# Fitting a nanobody to a small secreted protein from Penicillium

How does a binder cover oily aromatic rings without stranding the polar and acidic groups beside them? That was the problem posed by this site on a small secreted protein from Penicillium, where strands and loops mixed phenylalanine, tyrosine and tryptophan with serine, glutamine and carboxylates. Burying a ring is usually favorable, while a polar group taken out of water generally needs a new partner.

The target: MQISQLLLATGLFASSIFAAPIANSDWTIRDMKRVCNSENTSCTWTFGIDSGSGITDCTYVVEADDASHADGGLSKCGEYSVSSGWSGQFDPTNGFTTFSVVNDETRQQIWPGYEDSQLVSGEVVKPDQSYPPTALP

The starting binder, a nanobody of 117 residues: QVQLVESGGGLVQAGDSLRLSCAASGRNVILVYMGWFRQAPGKERERVASISHNGTTIDYADSVKGRFTISRDNAKRTLYLQMNTLKPEDTAVYYCAALDEYRDVYWGQGTQVTVSS

A model of the two together, with the target as the first chain:
């Protein structure tokens, strides 16, 4: 047929137009990994920030006594400001770390979170985690 | 401050279902994690389930996996717990908790769930 398989042609074009705009709104934290030294006085977090305009690689270091359960300070990763904090309040035996990731130019922010049990020594967290950004006032 | 108010508790029979709700009000801050906890008489408070702001990070206590489902509606600032196939062991006061973007923690006053055999 001129549409060849006339049932299918319309669905294909509608699907591709519909899909693309939605995918571009979320930020994805790619390949999150935490490695702490044996004394647990330094933890290094490595990850990519993918806001749809390219991936910004970030190395974020927390130095403290009991570093895997410590709050991190504010630092820059490209156009992003990043900080972290740990909480055992929900589960004292499996706490979690919450990041603040702010794009300083667009004034958008996400709060990635990772439980201690997700952060097996040196292994990349899978799957990658995605977040809709929130506009700052 | 943020106030959390639970509702939906009650007395039910074993095998029944119940849906808990927790409404957040007050200061309009992002609640980056929310969760349900419970405390039975004479026992320590235990985590039942937790959910991240975007709903992608969800965790359940082993004792409720497959029976309970946590969800949240960010537009209504409301947390839910669907509890299916209830057992007498699920009898407890159920508390809503939240962690905000500044890592402050809030607790509700609790709602009683009683499951009779």
């Amino acid at each position: 047929m001129q549409i060849s398989q006339l049932l299918l042609a319309t669905g294909l074009f509608a699907s591709s137009i519909f899909a693309a705009p939605i995918a571009n709104s979320d930020w994805t934290i790619r390949d999150m990994k935490r490695v702490c030294n044996s004394e647990n006085t330094s933890c290094t977090w490595t990850f990519g920030i993918d806001s749809g305009s390219g991936i910004t690689d970030c190395t974020y270091v927390v130095e403290a006594d009991d570093a895997s359960h410590a709050d991190g300070g504010l630092s820059k990763c490209g156009e992003y400001s990043v900080s972290s904090g740990w909480s055992g309040q929900f589960d004292p035996t499996n706490g979690f770390t919450t990041f603040s990731v702010v794009n300083d130019e667009t004034r958008q922010q996400i709060w990635p979170g990772y439980e201690d049990s997700q952060l097996v020594s040196g292994e990349v967290v899978k799957p990658d985690q995605s977040y809709p950004p929130t506009a700052l006032p | 401050q943020v106030q959390l108010v639970e509702s939906g508790g009650g007395l039910v029979q074993a095998g029944d279902s119940l849906r808990l709700s927790c409404a957040a009000s007050g200061r309009n801050v992002i609640l980056v994690y929310m969760g349900w906890f419970r405390q039975a008489p004479g026992k320590e408070r235990e985590r039942v389930a937790s959910i991240s702001h975007n709903g992608t990070t969800i965790d359940y206590a082993d004792s409720v996996k497959g029976r309970f489902t946590i969800s949240r509606d960010n537009a209504k600032r409301t947390l839910y717990l669907q509890m299916n196939t209830l057992k007498p062991e699920d009898t407890a006061v159920y508390y809503c908790a939240a962690l905000d973007e500044y890592r402050d923690v809030y607790w509700g006053q609790g709602t009683q769930v009683t499951v009779s055999s």

Every structure and every effect on binding described here was computed rather than measured. Residues are numbered sequentially along each chain, not by an antibody scheme. Each mutant was made from the running best, at first the starting nanobody, and a mutation was carried forward only if it improved the prediction.

Mutant 1. A97V enlarged a CDR3 alanine that rested against the target's Phe90. The mutation was expected to lower affinity for the target. No reliable pose emerged, so the valine's contacts were unknown, but there may have been too little room beside the ring for a branched side chain.

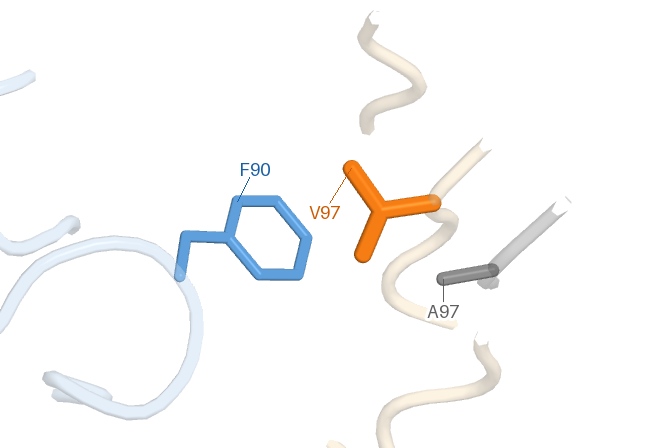
A97V beside the target's Phe90, with the old side chain in gray, the new one in orange and target residues in blue. Each close-up shows one of several predicted models, with close polar atoms joined by dashes; the discussion ignores those that don't recur across predictions.

Mutant 2. A97G removed the same alanine's methyl group, its side-chain contact with Phe90. With A97G in place, the target was predicted to be engaged about as well as by the running best. Glycine only grazed the ring, while the binder's Ser50 and Thr57 gained hydrogen bonds to the target's Glu115 and Gln129. The position seemed to tolerate shrinking better than growing, and alanine stayed.

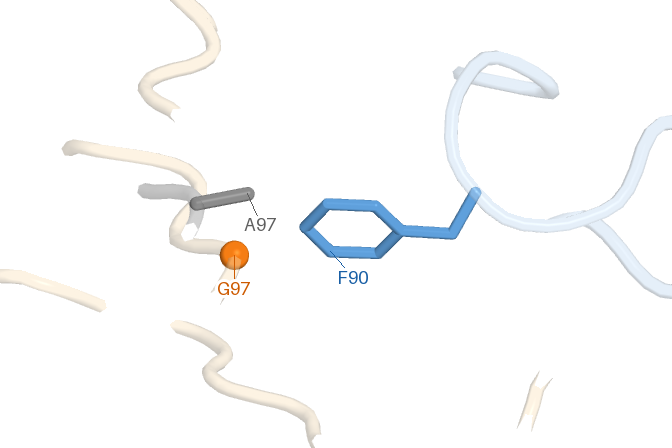
A97G beside the target's Phe90.

Mutant 3. R103S shortened a CDR3 arginine that lay along the target's Ser84 and Gly85 and hydrogen-bonded to the backbone of Thr98. The prediction marked it as probably a worse binder. The mutant could not be placed with confidence; serine can form hydrogen bonds, but presumably lacked the reach.

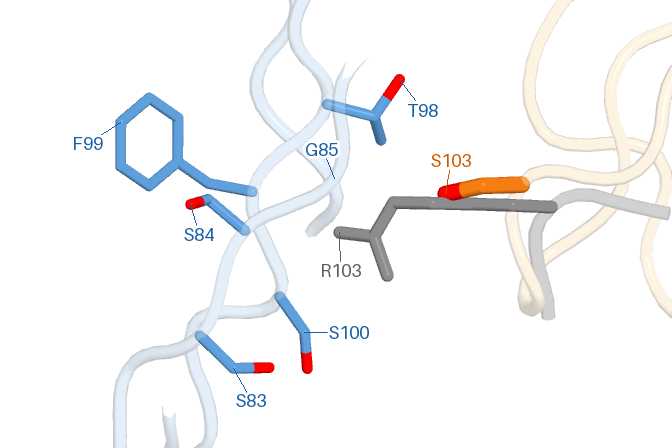
R103S with target residues including Ser84, Gly85 and Thr98.

Mutant 4. R103G removed that arginine's side chain entirely from its place by Ser84, Gly85 and Thr98. In the model, this variant seemed to bind less strongly than the running best. Again the pose was uncertain. Together, the two truncations suggested that arginine's length, charge or both mattered here.

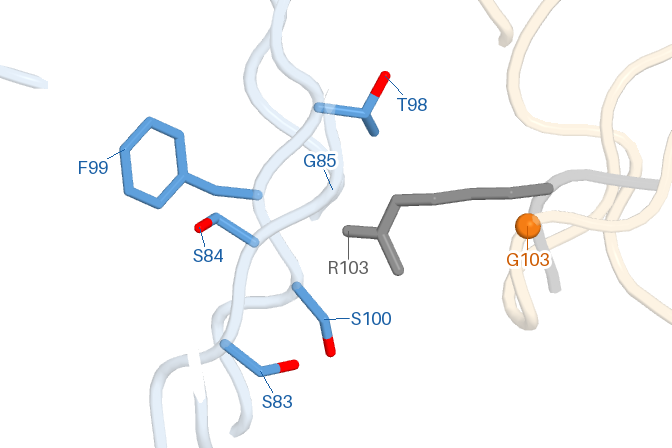
R103G with target residues including Ser84, Gly85 and Thr98.

Mutant 5. I30K put lysine in place of a CDR1 isoleucine that leaned on the target's Trp111. Its computed effect on binding, judged against the running best, was a reduction. There was no dependable structure to inspect, though a flexible, charged side chain was plausibly a poor substitute for compact hydrocarbon against the indole ring.

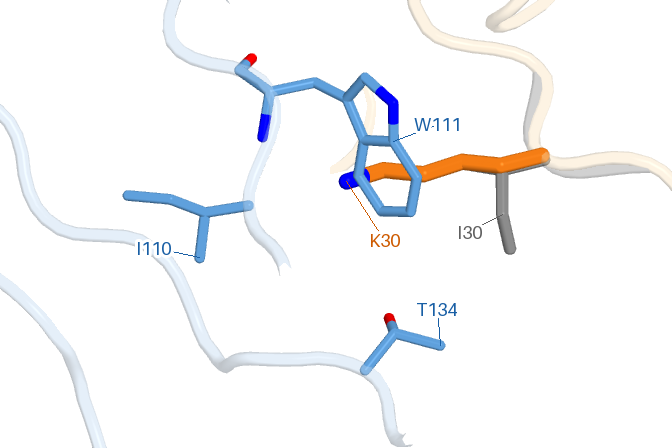
I30K, laid onto the earlier design's pose, with the target's Ile110, Trp111 and Thr134.

Mutant 6. V105G stripped the side chain from a CDR3 valine that touched the target's Gln89. With this mutation built in, the nanobody was predicted to be a tighter partner, and it became the running best. Gly105 only brushed Gln89 and Phe90, but contacts changed elsewhere. The binder's Val32 met the target's Thr98, and its Ser50 and Thr57 hydrogen-bonded to Glu115 and Gln129. Meanwhile, its Tyr33 lost both packing and a backbone hydrogen bond with the target's Gly113, and its Asn54 left Pro132. Removing bulk may have let the interface settle differently. The new hydrogen bonds were unlikely to be the whole explanation, since A97G had gained them without benefit.

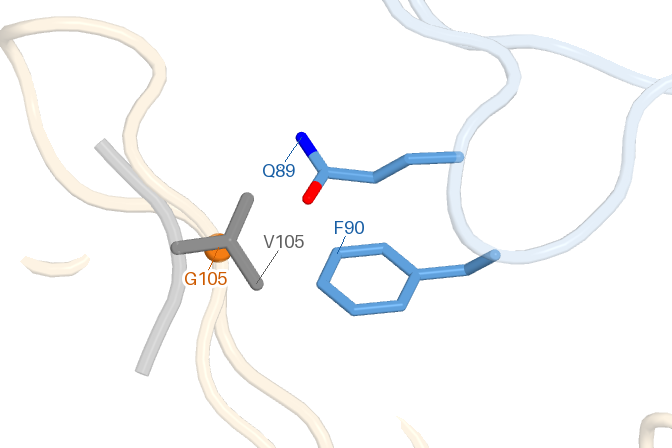
V105G beside the target's Gln89 and Phe90.

Mutant 7. T57S took a methyl group from the CDR2 threonine now hydrogen-bonded to the target's Gln129. The mutation was expected to leave affinity essentially intact. Serine kept that bond and added one to Gln118, while the binder's Asp59 gained one to the target's Ser117. Such bonds compete with water, which may explain why they added so little. Threonine was retained.

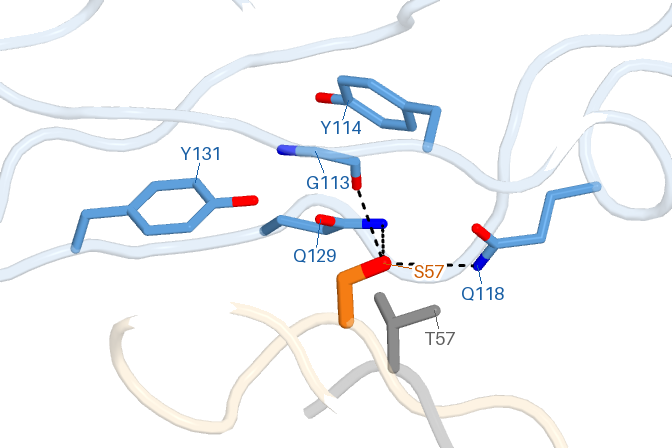
T57S with target residues including Gln118 and Gln129.

Mutant 8. E101Q neutralized a CDR3 glutamate that lay against the target's Trp111. With E101Q in place, the modelled target was engaged better than by the running best, so the mutation joined V105G. Glutamine touched the same tryptophan, and the contacts alone did not explain the gain. Perhaps a neutral amide was easier to shield from water than a carboxylate.

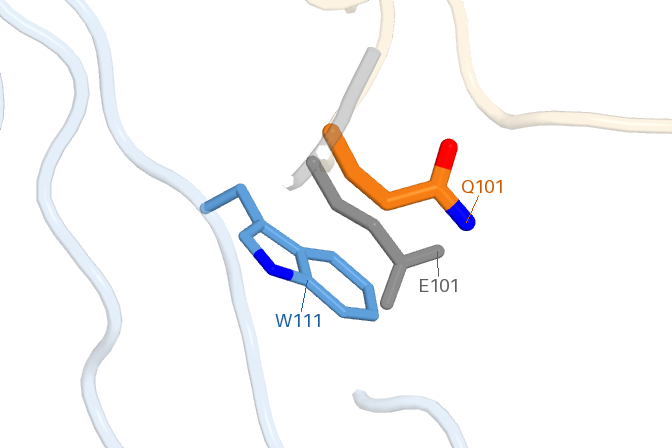
E101Q beside the target's Trp111.

Mutant 9. S50Q lengthened the CDR2 serine that hydrogen-bonded to the target's Glu115. The computed verdict was that this was probably a worse binder. Glutamine preserved the bond, but the pose shifted. The binder's Arg103 lost a salt bridge it had by then formed with the target's Asp71 and returned to the Thr98 backbone. Accommodating glutamine may therefore have carried a cost elsewhere in the interface.

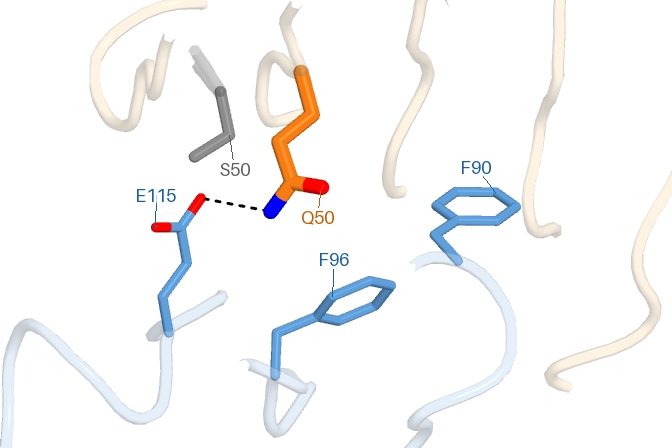
S50Q with the target's Phe90, Phe96 and Glu115.

Mutant 10. S50R replaced the same serine, Glu115's hydrogen-bond partner, with a positively charged residue. This variant seemed, by prediction, to bind about as strongly as the running best. Arginine lay against Glu115, formed a salt bridge with it and hydrogen-bonded to Gln118, and the binder's Arg47 also paired with Glu115. However, the pose moved and the binder's Asn54 lost contact with the target's Tyr131. Gains and losses may have cancelled, and serine stayed.

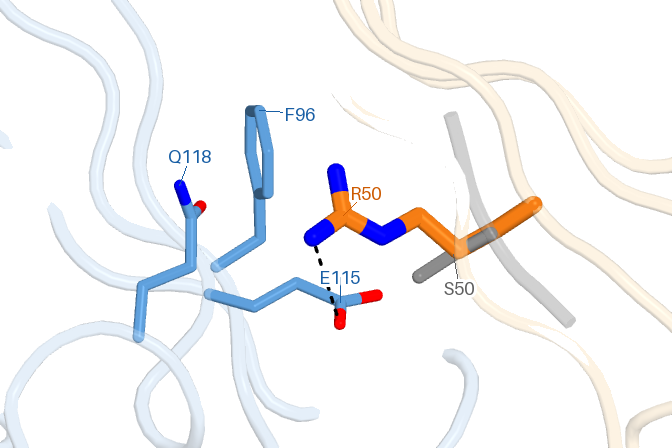
S50R with the target's Phe96, Glu115 and Gln118.

Mutant 11. T56K introduced lysine at a CDR2 threonine that only skimmed the target's Gln129. The predicted effect was a reduction in binding relative to the running best. Lysine found no lasting partner, although the binder's Arg47 gained a salt bridge to Glu115 and its Thr57 settled against Gln129. These contacts did not account for the decline.

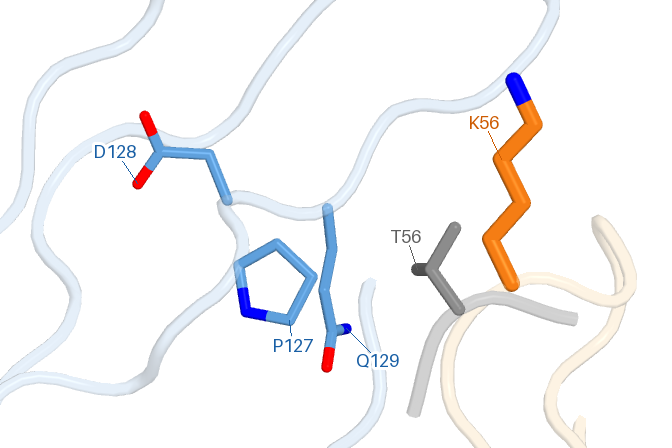
T56K with the target's Pro127, Asp128 and Gln129.

Mutant 12. S50V exchanged the serine bonded to the target's Glu115 for a small hydrophobic residue. The target was expected to find this nanobody a largely unchanged partner. Valine hardly reached Glu115, which paired with the binder's Arg47 instead. The serine's hydrogen bond thus appeared replaceable, but the mutation was not carried forward.

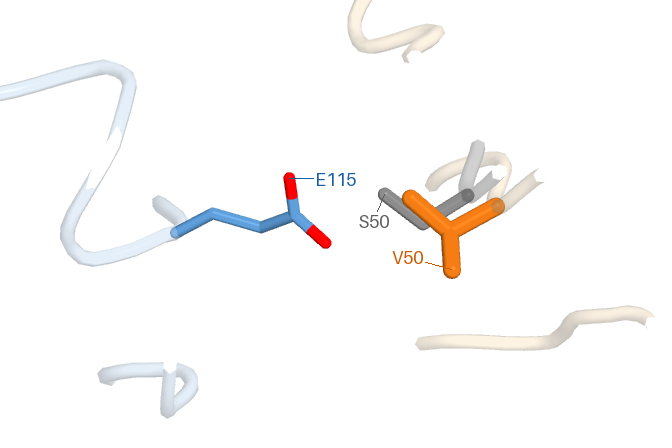
S50V beside the target's Glu115.

Mutant 13. L99R placed arginine at a CDR3 leucine that, in the running best, nestled against the target's Ser87 and Phe90. The mutation was expected to lower affinity sharply. No trustworthy pose was found. A likely reason was that a long, charged side chain had been forced into a spot where leucine covered an aromatic ring.

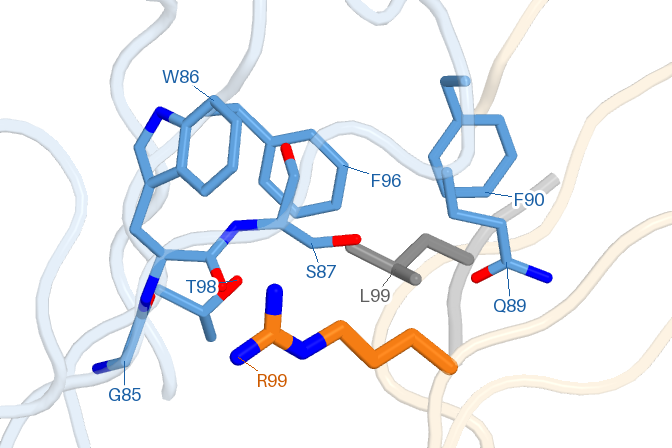
L99R with target residues including Ser87, Phe90 and Phe96.

Mutant 14. R103Y substituted tyrosine for the arginine that now paired with the target's Asp71 and rested on Gly85. With R103Y in place, predicted engagement was far worse than with the running best. The complex could not be modelled confidently. Since both small residues and a large aromatic one had fared poorly, this position probably needed arginine's combination of reach, charge and hydrogen-bond donors.

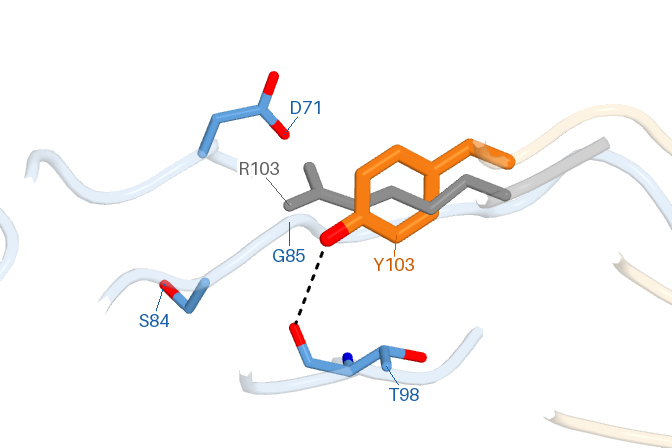
R103Y with the target's Asp71, Ser84, Gly85 and Thr98.

Mutant 15. S52F put an aromatic ring at a CDR2 serine that had no consistent contact with the target. The prediction marked it as probably a much better binder, and it was kept. Phenylalanine fitted against the target's Phe96, Thr98, Gly113 and Tyr131. The pose shifted, the binder's Thr57 traded its hydrogen bond with Gln129 for packing, and its Asp59 no longer sat near the like-charged Glu115 of the target. The ring probably filled unused space on a partly aromatic surface, with reduced repulsion perhaps helping.

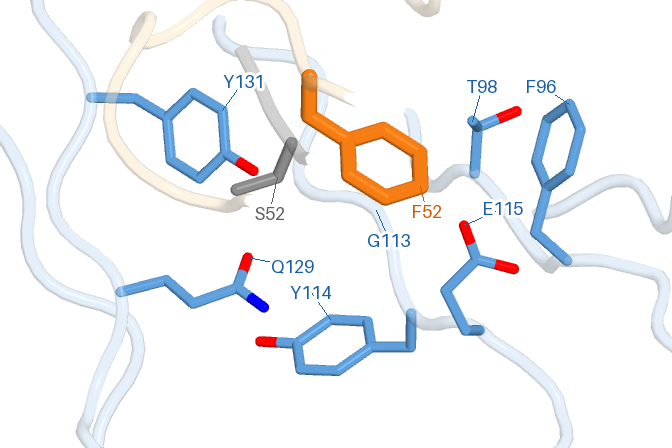
S52F with target residues including Phe96, Thr98, Gly113 and Tyr131.

The best design overall was S52F/E101Q/V105G, which had a confidently modelled interface and was predicted to bind far better than the starting nanobody.

Its sequence: QVQLVESGGGLVQAGDSLRLSCAASGRNVILVYMGWFRQAPGKERERVASIFHNGTTIDYADSVKGRFTISRDNAKRTLYLQMNTLKPEDTAVYYCAALDQYRDGYWGQGTQVTVSS

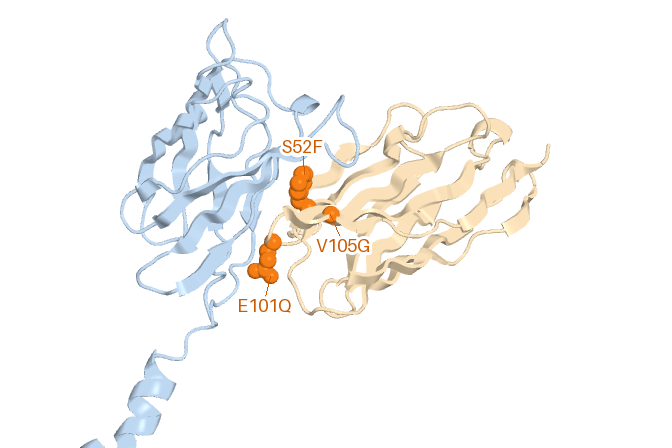
The whole final complex, with the target in pale blue, the binder in pale orange and the S52F/E101Q/V105G changes as orange spheres.

The predictions favored a binder that covered this target's aromatic rings with uncharged, mostly hydrophobic side chains. The binder's Tyr33, Phe37, Ala97, Leu99 and Trp107 surrounded the target's Phe90, while its Phe52 reached Phe96 and Tyr131. Its Ile30, Val32, His53 and Gln101 covered Trp111. Among the positions tested, the preferences were an aromatic ring at 52, hydrophobic residues at 30 and 99, alanine or glycine at 97, glutamine over glutamate at 101, and glycine over valine at 105.

Of the polar contacts tested, the binder's Arg103, finally paired with the target's Asp71, appeared the least replaceable. Position 50 accepted serine, valine or arginine, and 57 accepted threonine or serine, with extra hydrogen bonds offering no dependable gain. The predictions argued against replacing Arg103, putting a positive charge at 30, 56 or 99, crowding 97 with valine, or placing glutamine at 50.